# A nanobody interface with a Chitinophagaceae DUF4296 protein

Target, a DUF4296 domain-containing protein from Chitinophagaceae (possibly one domain of it): MRFLFLSLFFLFSCSGEVPKGVLPPKKMEAVLYDVIRADEWVDFASLQDSTFRKFSKRTALYDSVFRLHSISKDDYRKSMSFYQGRPDLLKEILGSLKAKSDTALKRLNDTTKHL

Starting binder, a 118-residue nanobody: EVQLVESGGGLVQPGGSLRLSCAASGYTSGIIVYGWYRQAPGKGREFVAAIYDDGSTSYADSVKGRFTISRDNSKNTVYLQMNSLRAEDTAVYYCAALAILTPPYLYWGQGTQVTVSS

Folding the sequences together gives this model.
């Protein structure tokens, strides 16, 4: 007579996660870091080119950032919308970005001005 | 890590031409744009030209119609064709690359001197 022990593996999505389709905080931080670096390139290049199409070049660089991070533009937009509604989580991400770059918080505050 | 090495600088008369080369090595798969910058004595570094992953380009107003940026992906090499050179083009020319996924995000070559003088 064989004893069959059914172990219930509890899939542990521990620690109060982000919704399906939202980037986890560490992934969001890595993507934002590279988006900010892309913005800095565009801003610097545009100083000497009066015909510089910031929106077009910014979009091209963002598409490259998203491709190399294996995310879609929609993943990024949905994630930004989520984190803007969660100031506790967003504060942690922005604090970590500030430790890496003094320009991170300025970019988030000025995005509408440069887009 | 990315390494950038410029070559092709030199002395040229006004109206002359030079072709600069920038060979990239190392972590080149993370590069999303190449650029050329220049710095004249006593001045800040200024943007000259860029080439993006989609093949689009941009140029500083001061060089439009005279300079052309291009790339050869098989050689990881970026070029700057400089025509109709003027005295104000005299500078050290730097290749630059924006790479992502690892810091630092902006890489510079060591520079190549371009001197336009009669």

The site is mostly helical. One stretch of the target presents Asp34, Arg37 and Trp41, another runs from Lys57 through Leu61 to His69, and a loop between them carries Asp49 and Phe52. The nanobody meets this surface with all three CDRs and part of its framework.

All structures and binding effects here are computed, not measured. Numbering is sequential along each chain, with no antibody scheme. Every edit is in the binder, and each variant is built on and compared with the running best, initially the starting design.

## CDR1 and CDR2 around target Trp41

The first variant combines Ala50 to Asp, Thr57 to Ile and Tyr59 to Thr, and is disfavored by the calculation. The original residues only graze target Trp41, Lys57 and Asp49, respectively, yet the variant has no reliable pose. Placing a carboxylate against the tryptophan ring may be costly.

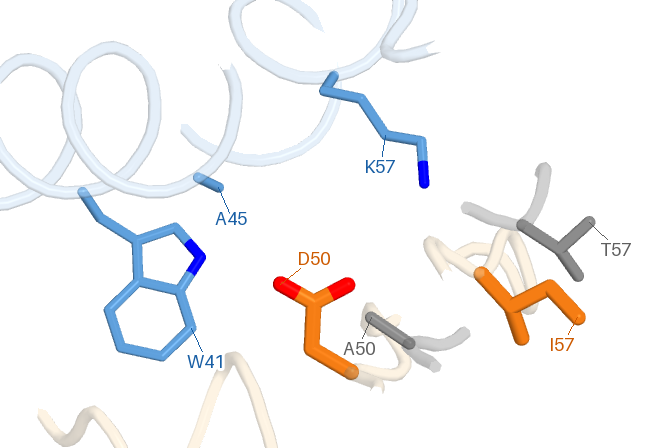
Ala50 to Asp and Thr57 to Ile near target Trp41, Ala45 and Lys57, with old side chains gray, new ones orange and target residues blue. Dashes in these pictures mark polar contacts in a single prediction; the text follows the consensus of the predictions, so the two can differ.

Val33 to Tyr, Asp53 to Glu and Thr57 to Tyr are together expected to reduce affinity. Binder Val33 rests against target Trp41 and Leu61, while Asp53 pairs with target Arg67 and hydrogen-bonds to Ser64. No convincing complex emerges, perhaps because tyrosine is too large for the valine's place.

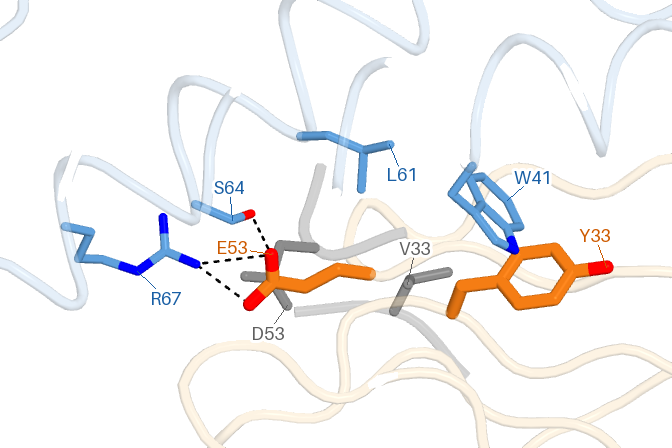
Asp53 to Glu and Val33 to Tyr beside target Trp41, Leu61, Ser64 and Arg67.

Pairing Val33 to Ile with Asp53 to Glu is expected to enhance affinity greatly, and both edits enter the running best. Each adds a carbon while keeping its chemistry and partners: Ile33 still touches target Trp41 and Leu61, and Glu53 still engages target Ser64 and Arg67. The fit shifts elsewhere, with binder Phe47 gaining target Trp41 and Phe44, binder Tyr59 gaining a backbone hydrogen bond to target Asp49, and some other packing lost. The credit cannot be divided, but Glu53 alone evidently does not explain the previous result.

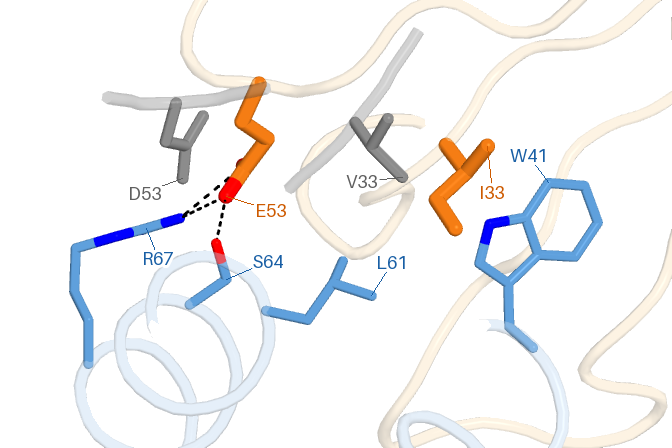
Val33 to Ile and Asp53 to Glu with target Trp41, Leu61, Ser64 and Arg67.

## CDR3 and its neighbors along the helices

With Thr57 to Gln and Ala99 to Tyr, the variant is strongly disfavored. Binder Ala99 hydrogen-bonds to target Arg37 through its backbone, whereas Thr57 is peripheral. A large ring might displace that backbone, though the new pose is too uncertain to tell.

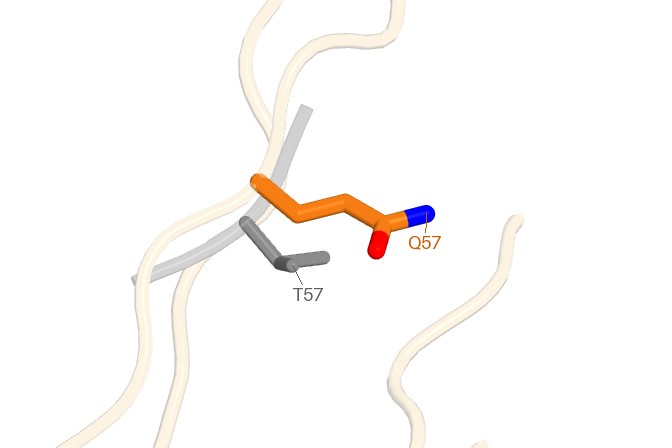
Thr57 to Gln, with no target residue near enough to draw.

Ser58 to Val, Ile100 to Lys and Leu101 to Ser bring a large predicted drop in affinity. Binder Ile100 and Leu101 cover a patch that includes target Val65, Leu68 and His69, and Ser58 lies against target Asp49 and Phe52. No dependable pose remains. Charged and polar side chains plausibly suit the largely nonpolar patch poorly.

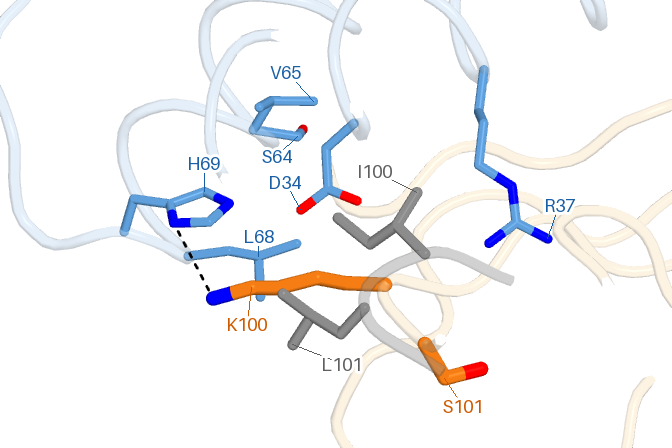
Ile100 to Lys and Leu101 to Ser among target Asp34, Arg37, Val65, Leu68 and His69.

The calculation strongly disfavors the combination of Gly30 to Ser, Ala99 to Ser and Tyr105 to Ile. Of the three binder residues, Tyr105 does the most packing, against target Tyr33 and Arg37. Losing its flat ring could explain why the binder no longer docks with confidence.

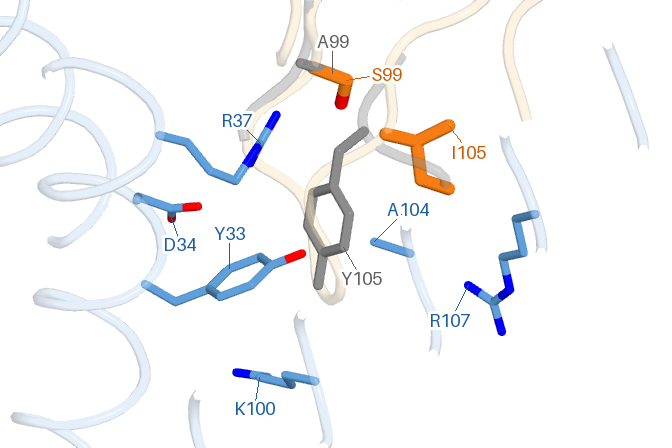
Tyr105 to Ile and Ala99 to Ser, laid onto the earlier pose near target Tyr33, Asp34 and Arg37.

Thr57 to Ser, Ile100 to Thr and Leu106 to Ile are expected to reduce affinity sharply. Binder Thr57 and Leu106 hardly reach the target, so suspicion falls on position 100. Threonine keeps the branched shape but offers less hydrocarbon to target Val65 and Leu68. The variant's placement is unresolved.

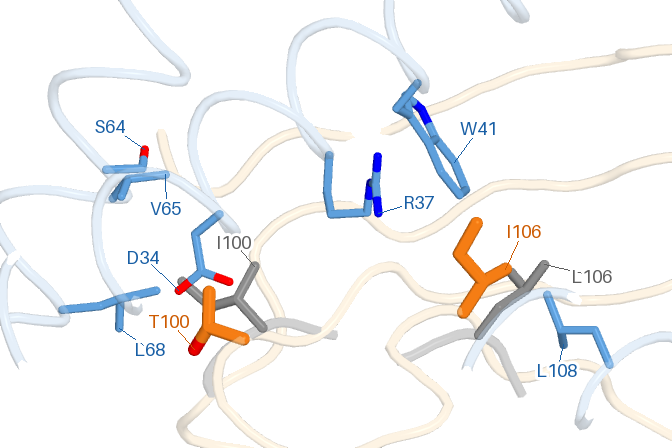
Ile100 to Thr and Leu106 to Ile with target Asp34, Val65, Leu68 and Leu108.

A variant carrying Asp54 to Asn, Tyr59 to His and Leu101 to Asn is heavily disfavored. The clearest chemical change is at binder position 101, where a polar amide replaces the leucine lying on target Leu68 and His69. As with serine there, no trustworthy pose results, although both cases involve other edits.

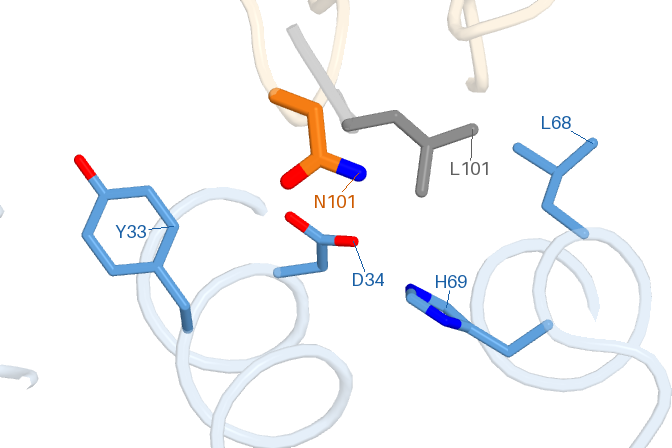
Leu101 to Asn near target Tyr33, Asp34, Leu68 and His69.

Predicted affinity falls steeply with Tyr52 to Ser, Ile100 to Leu and Tyr105 to Arg. Serine gives up the binder ring that packs against target Trp41 and Lys57, and the new arginine would bring positive charge near target Arg37. Either could unsettle the pose, which becomes uncertain, so this says little about leucine at position 100.

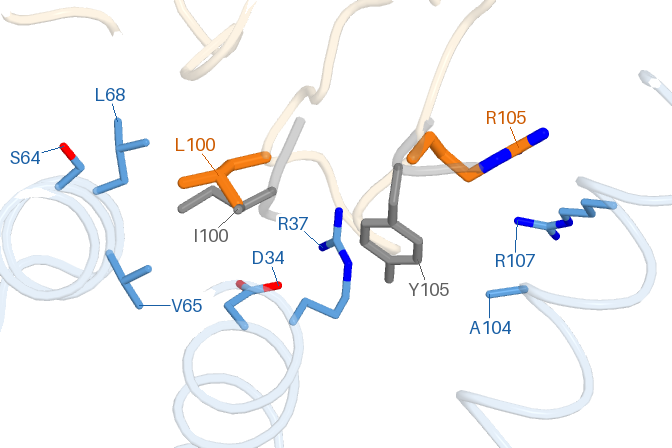
Ile100 to Leu and Tyr105 to Arg, overlaid on the earlier pose with target Asp34, Arg37, Val65 and Leu68.

## CDR1 and CDR2 along the Lys57 to Leu68 helix

Ser29 to Glu with Ile33 to Tyr is strongly disfavored by the calculation. Binder Ser29 merely brushes target Leu68, while Ile33 sits against target Trp41 and Leu61. Tyrosine at position 33 again coincides with an unreliable pose, supporting the idea that space is limited.

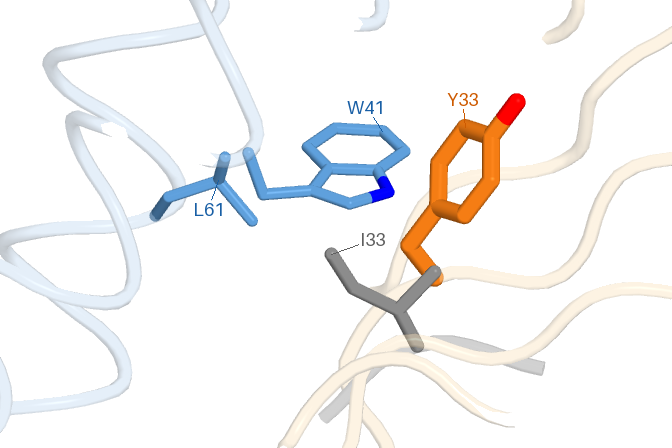
Ile33 to Tyr beside target Trp41 and Leu61.

Ile32 to Tyr and Tyr52 to Val are expected to reduce affinity substantially. The first edit adds bulk near target Leu61, Ser64 and Leu68, and the second shortens the side chain that reaches target Trp41 and Lys57. With no credible pose, crowding and lost packing cannot be told apart.

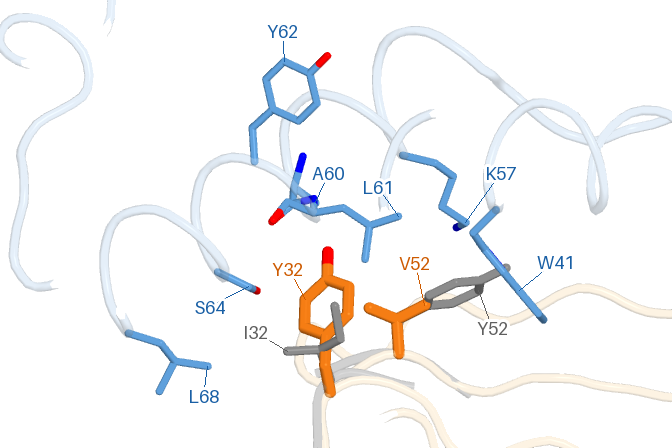
Ile32 to Tyr and Tyr52 to Val, placed on the earlier pose near target Trp41, Lys57, Leu61, Ser64 and Leu68.

Ser29 to Phe, Tyr52 to Ile and Tyr59 to Ile are favored by the calculation, and all three join the running best. Binder Phe29 now packs against target Leu68. Ile52 gives up the tyrosine's hydrogen bond to target Trp41 but retains packing there and on Lys57, and adds Leu61. Binder Ile59 keeps the backbone bond to target Asp49, which needs no ring. Better nonpolar coverage of the helix probably outweighs the lost hydrogen bonds, which include one from binder Ser56 to target Lys57.

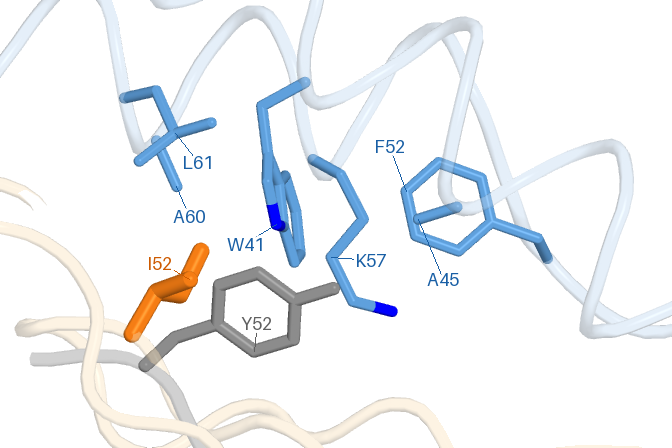
Tyr52 to Ile among target Trp41, Phe52, Lys57, Ala60 and Leu61.

For Gly30 to Glu plus Ile33 to Lys, the calculation predicts a large loss of affinity and cannot settle on a pose. Lysine would put a charge between target Trp41 and Leu61, where isoleucine offers a nonpolar surface. Replacing the flexible glycine could also strain CDR1.

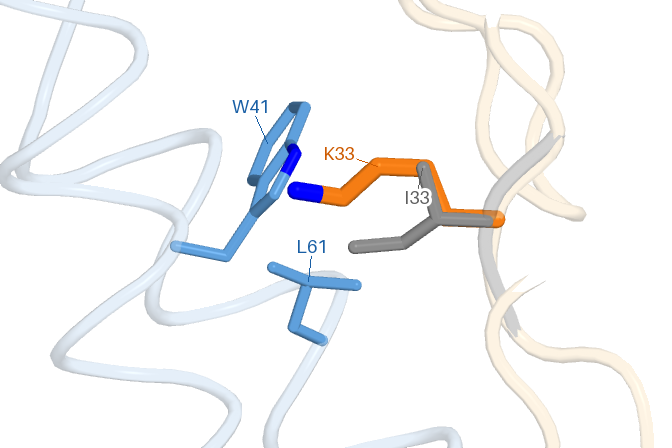
Ile33 to Lys, superimposed on the earlier pose with target Trp41 and Leu61.

Glu53 to Gln and Ser58 to Gly are strongly disfavored as a pair. Glutamine can hydrogen-bond but cannot keep the salt bridge to target Arg67, and glycine removes the side chain that meets target Asp49 and Phe52. Either loss may underlie the doubtful pose.

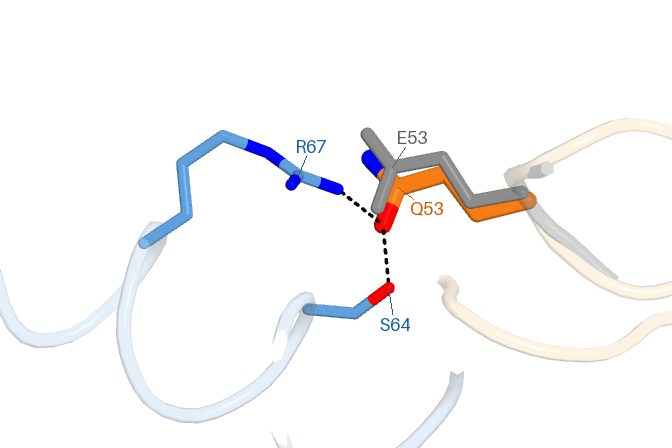
Glu53 to Gln next to target Ser64 and Arg67.

## CDR2 and CDR3 on either side of the site

Together, Ser56 to Gln, Ile100 to Phe and Leu106 to Asp are expected to enhance affinity, and this variant becomes the running best. The longer binder Gln56 hydrogen-bonds to target Ser56, including its backbone, while staying against target Lys57. Binder Phe100 keeps target Asp34 and Val65 and trades Leu68 for Arg37 and Ala38, as binder Ile32 moves from target Leu61 to Leu68. Position 106 has no lasting contact before or after, so the gain probably comes from one or both of the other edits.

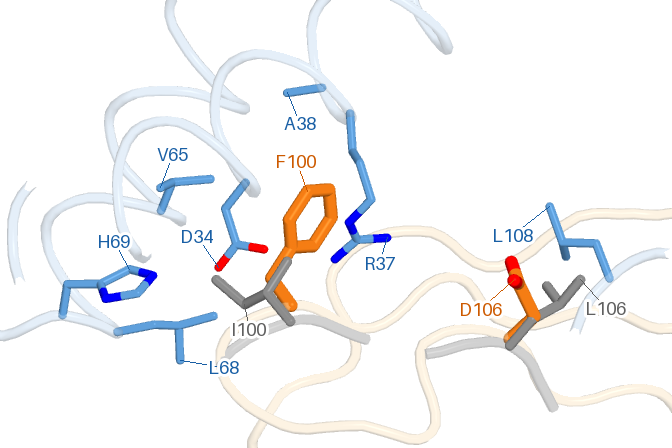
Ile100 to Phe and Leu106 to Asp with target Asp34, Arg37, Ala38, Val65, Leu68 and Leu108.

Ile52 to Ser, Glu53 to Ser and Gln56 to Ala are expected to reduce affinity greatly. These shorter residues would strip CDR2 of packing around target Trp41 and Leu61, the salt bridge to target Arg67 and the hydrogen bonds to target Ser56. The model finds no secure placement.

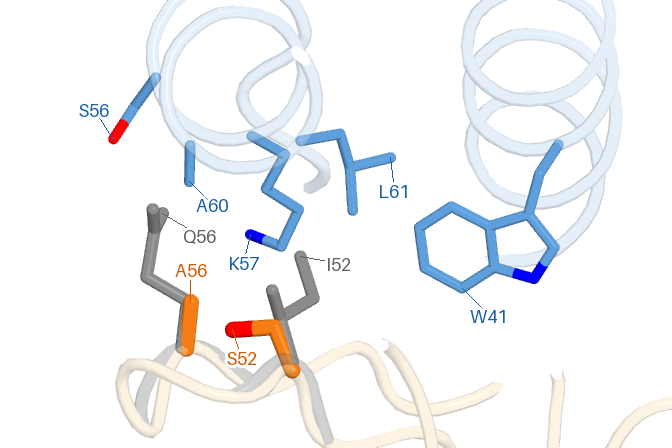
Ile52 to Ser and Gln56 to Ala, set on the earlier pose near target Trp41, Ser56, Lys57 and Leu61.

The calculation disfavors Ile52 to Met combined with Leu101 to Ile. Binder Met52 keeps the isoleucine's partners and adds target Ala60. Ile101 holds its backbone bond to target Asp34 and its contact with Leu68 but loses His69, and binder Tyr105 no longer packs on target Tyr33 and Arg37. New contacts, including framework ones with target Leu115, apparently do not offset this change in CDR3.

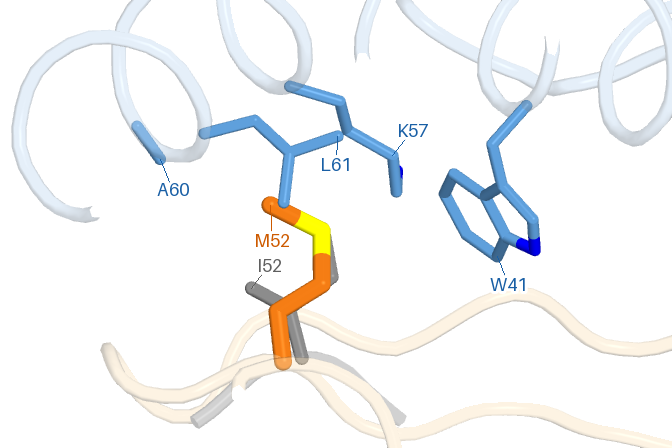
Ile52 to Met with target Trp41, Lys57, Ala60 and Leu61.

Ser58 to Ala, Ile59 to Leu and Tyr105 to Trp leave predicted affinity about unchanged, and the running best stays as it is. Binder Ala58 loses the hydrogen bond to target Asp49 but still touches Phe52. Leu59 preserves its backbone bond, and Trp105 covers target Tyr33 and Arg37 as tyrosine does. These positions seem to tolerate similar side chains.

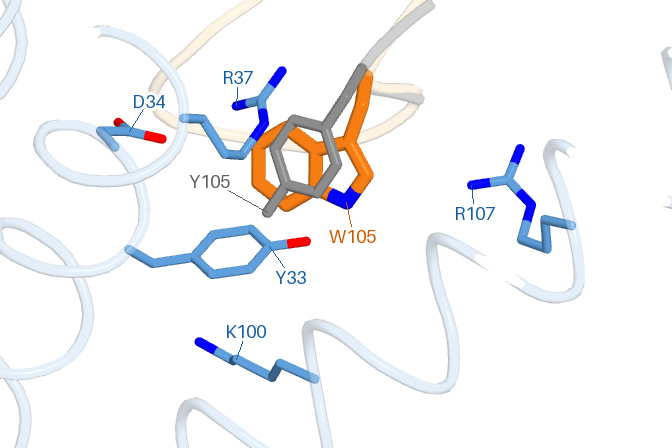
Tyr105 to Trp near target Tyr33, Asp34 and Arg37.

Phe29 to Leu, Ala99 to Pro and Phe100 to Tyr are disfavored by the calculation. Binder Leu29 only skims target Leu68. Pro99, which has no backbone NH, touches target Arg37 without the former hydrogen bond. Binder Tyr100 leaves target Ala38 and Val65, and binder Leu101 loses its backbone bond to target Asp34. A new salt bridge from binder Asp106 to target Arg37 seems insufficient to compensate.

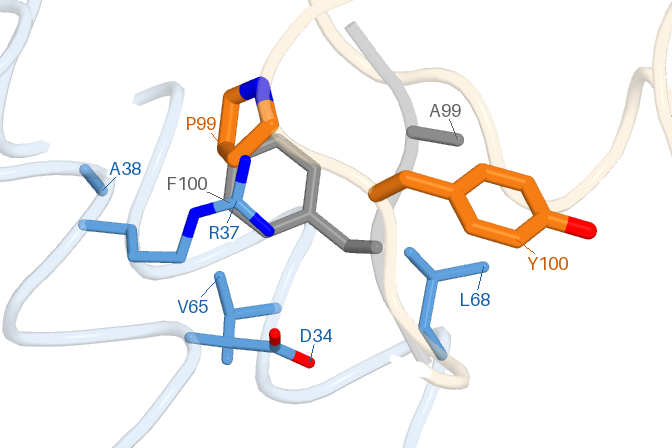
Phe100 to Tyr and Ala99 to Pro with target Asp34, Arg37, Ala38, Val65 and Leu68.

## The whole interface

The best design overall is the variant that introduces Gln56, Phe100 and Asp106, and it inherits Phe29, Ile33, Ile52, Glu53 and Ile59. It has a confidently modelled interface and is strongly favored over the start.

Its sequence: EVQLVESGGGLVQPGGSLRLSCAASGYTFGIIIYGWYRQAPGKGREFVAAIIEDGQTSIADSVKGRFTISRDNSKNTVYLQMNSLRAEDTAVYYCAALAFLTPPYDYWGQGTQVTVSS

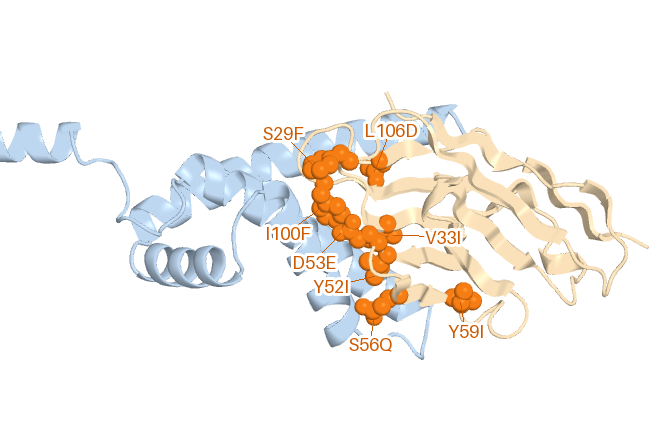
The final complex, with the target pale blue, the binder pale orange and side chains that differ from the start shown as orange spheres.

Because edits arrive in groups, preferences at single positions are inferences. The predictions favor medium-sized aliphatic side chains, Ile33 and Ile52, against target Trp41 and Leu61. Nonpolar binder residues also cover the neighboring surface: Phe29 and Leu101 on target Leu68, and Phe100 across target Arg37, Ala38 and Val65. Binder position 105 suits an aromatic ring, tyrosine or tryptophan, over target Tyr33 and Arg37.

The favored polar contacts are an acid at binder position 53 for target Arg67 and Ser64, Gln56 for target Ser56, and CDR3 backbone bonds to target Asp34 and Arg37. The unedited framework residues Asp61 and Lys64 hold the target's Asp49 loop.

The predictions argue against tyrosine or lysine at binder position 33, small residues at 52, losing the charge at 53, replacing Ala99, and polar or charged side chains at 100 and 101.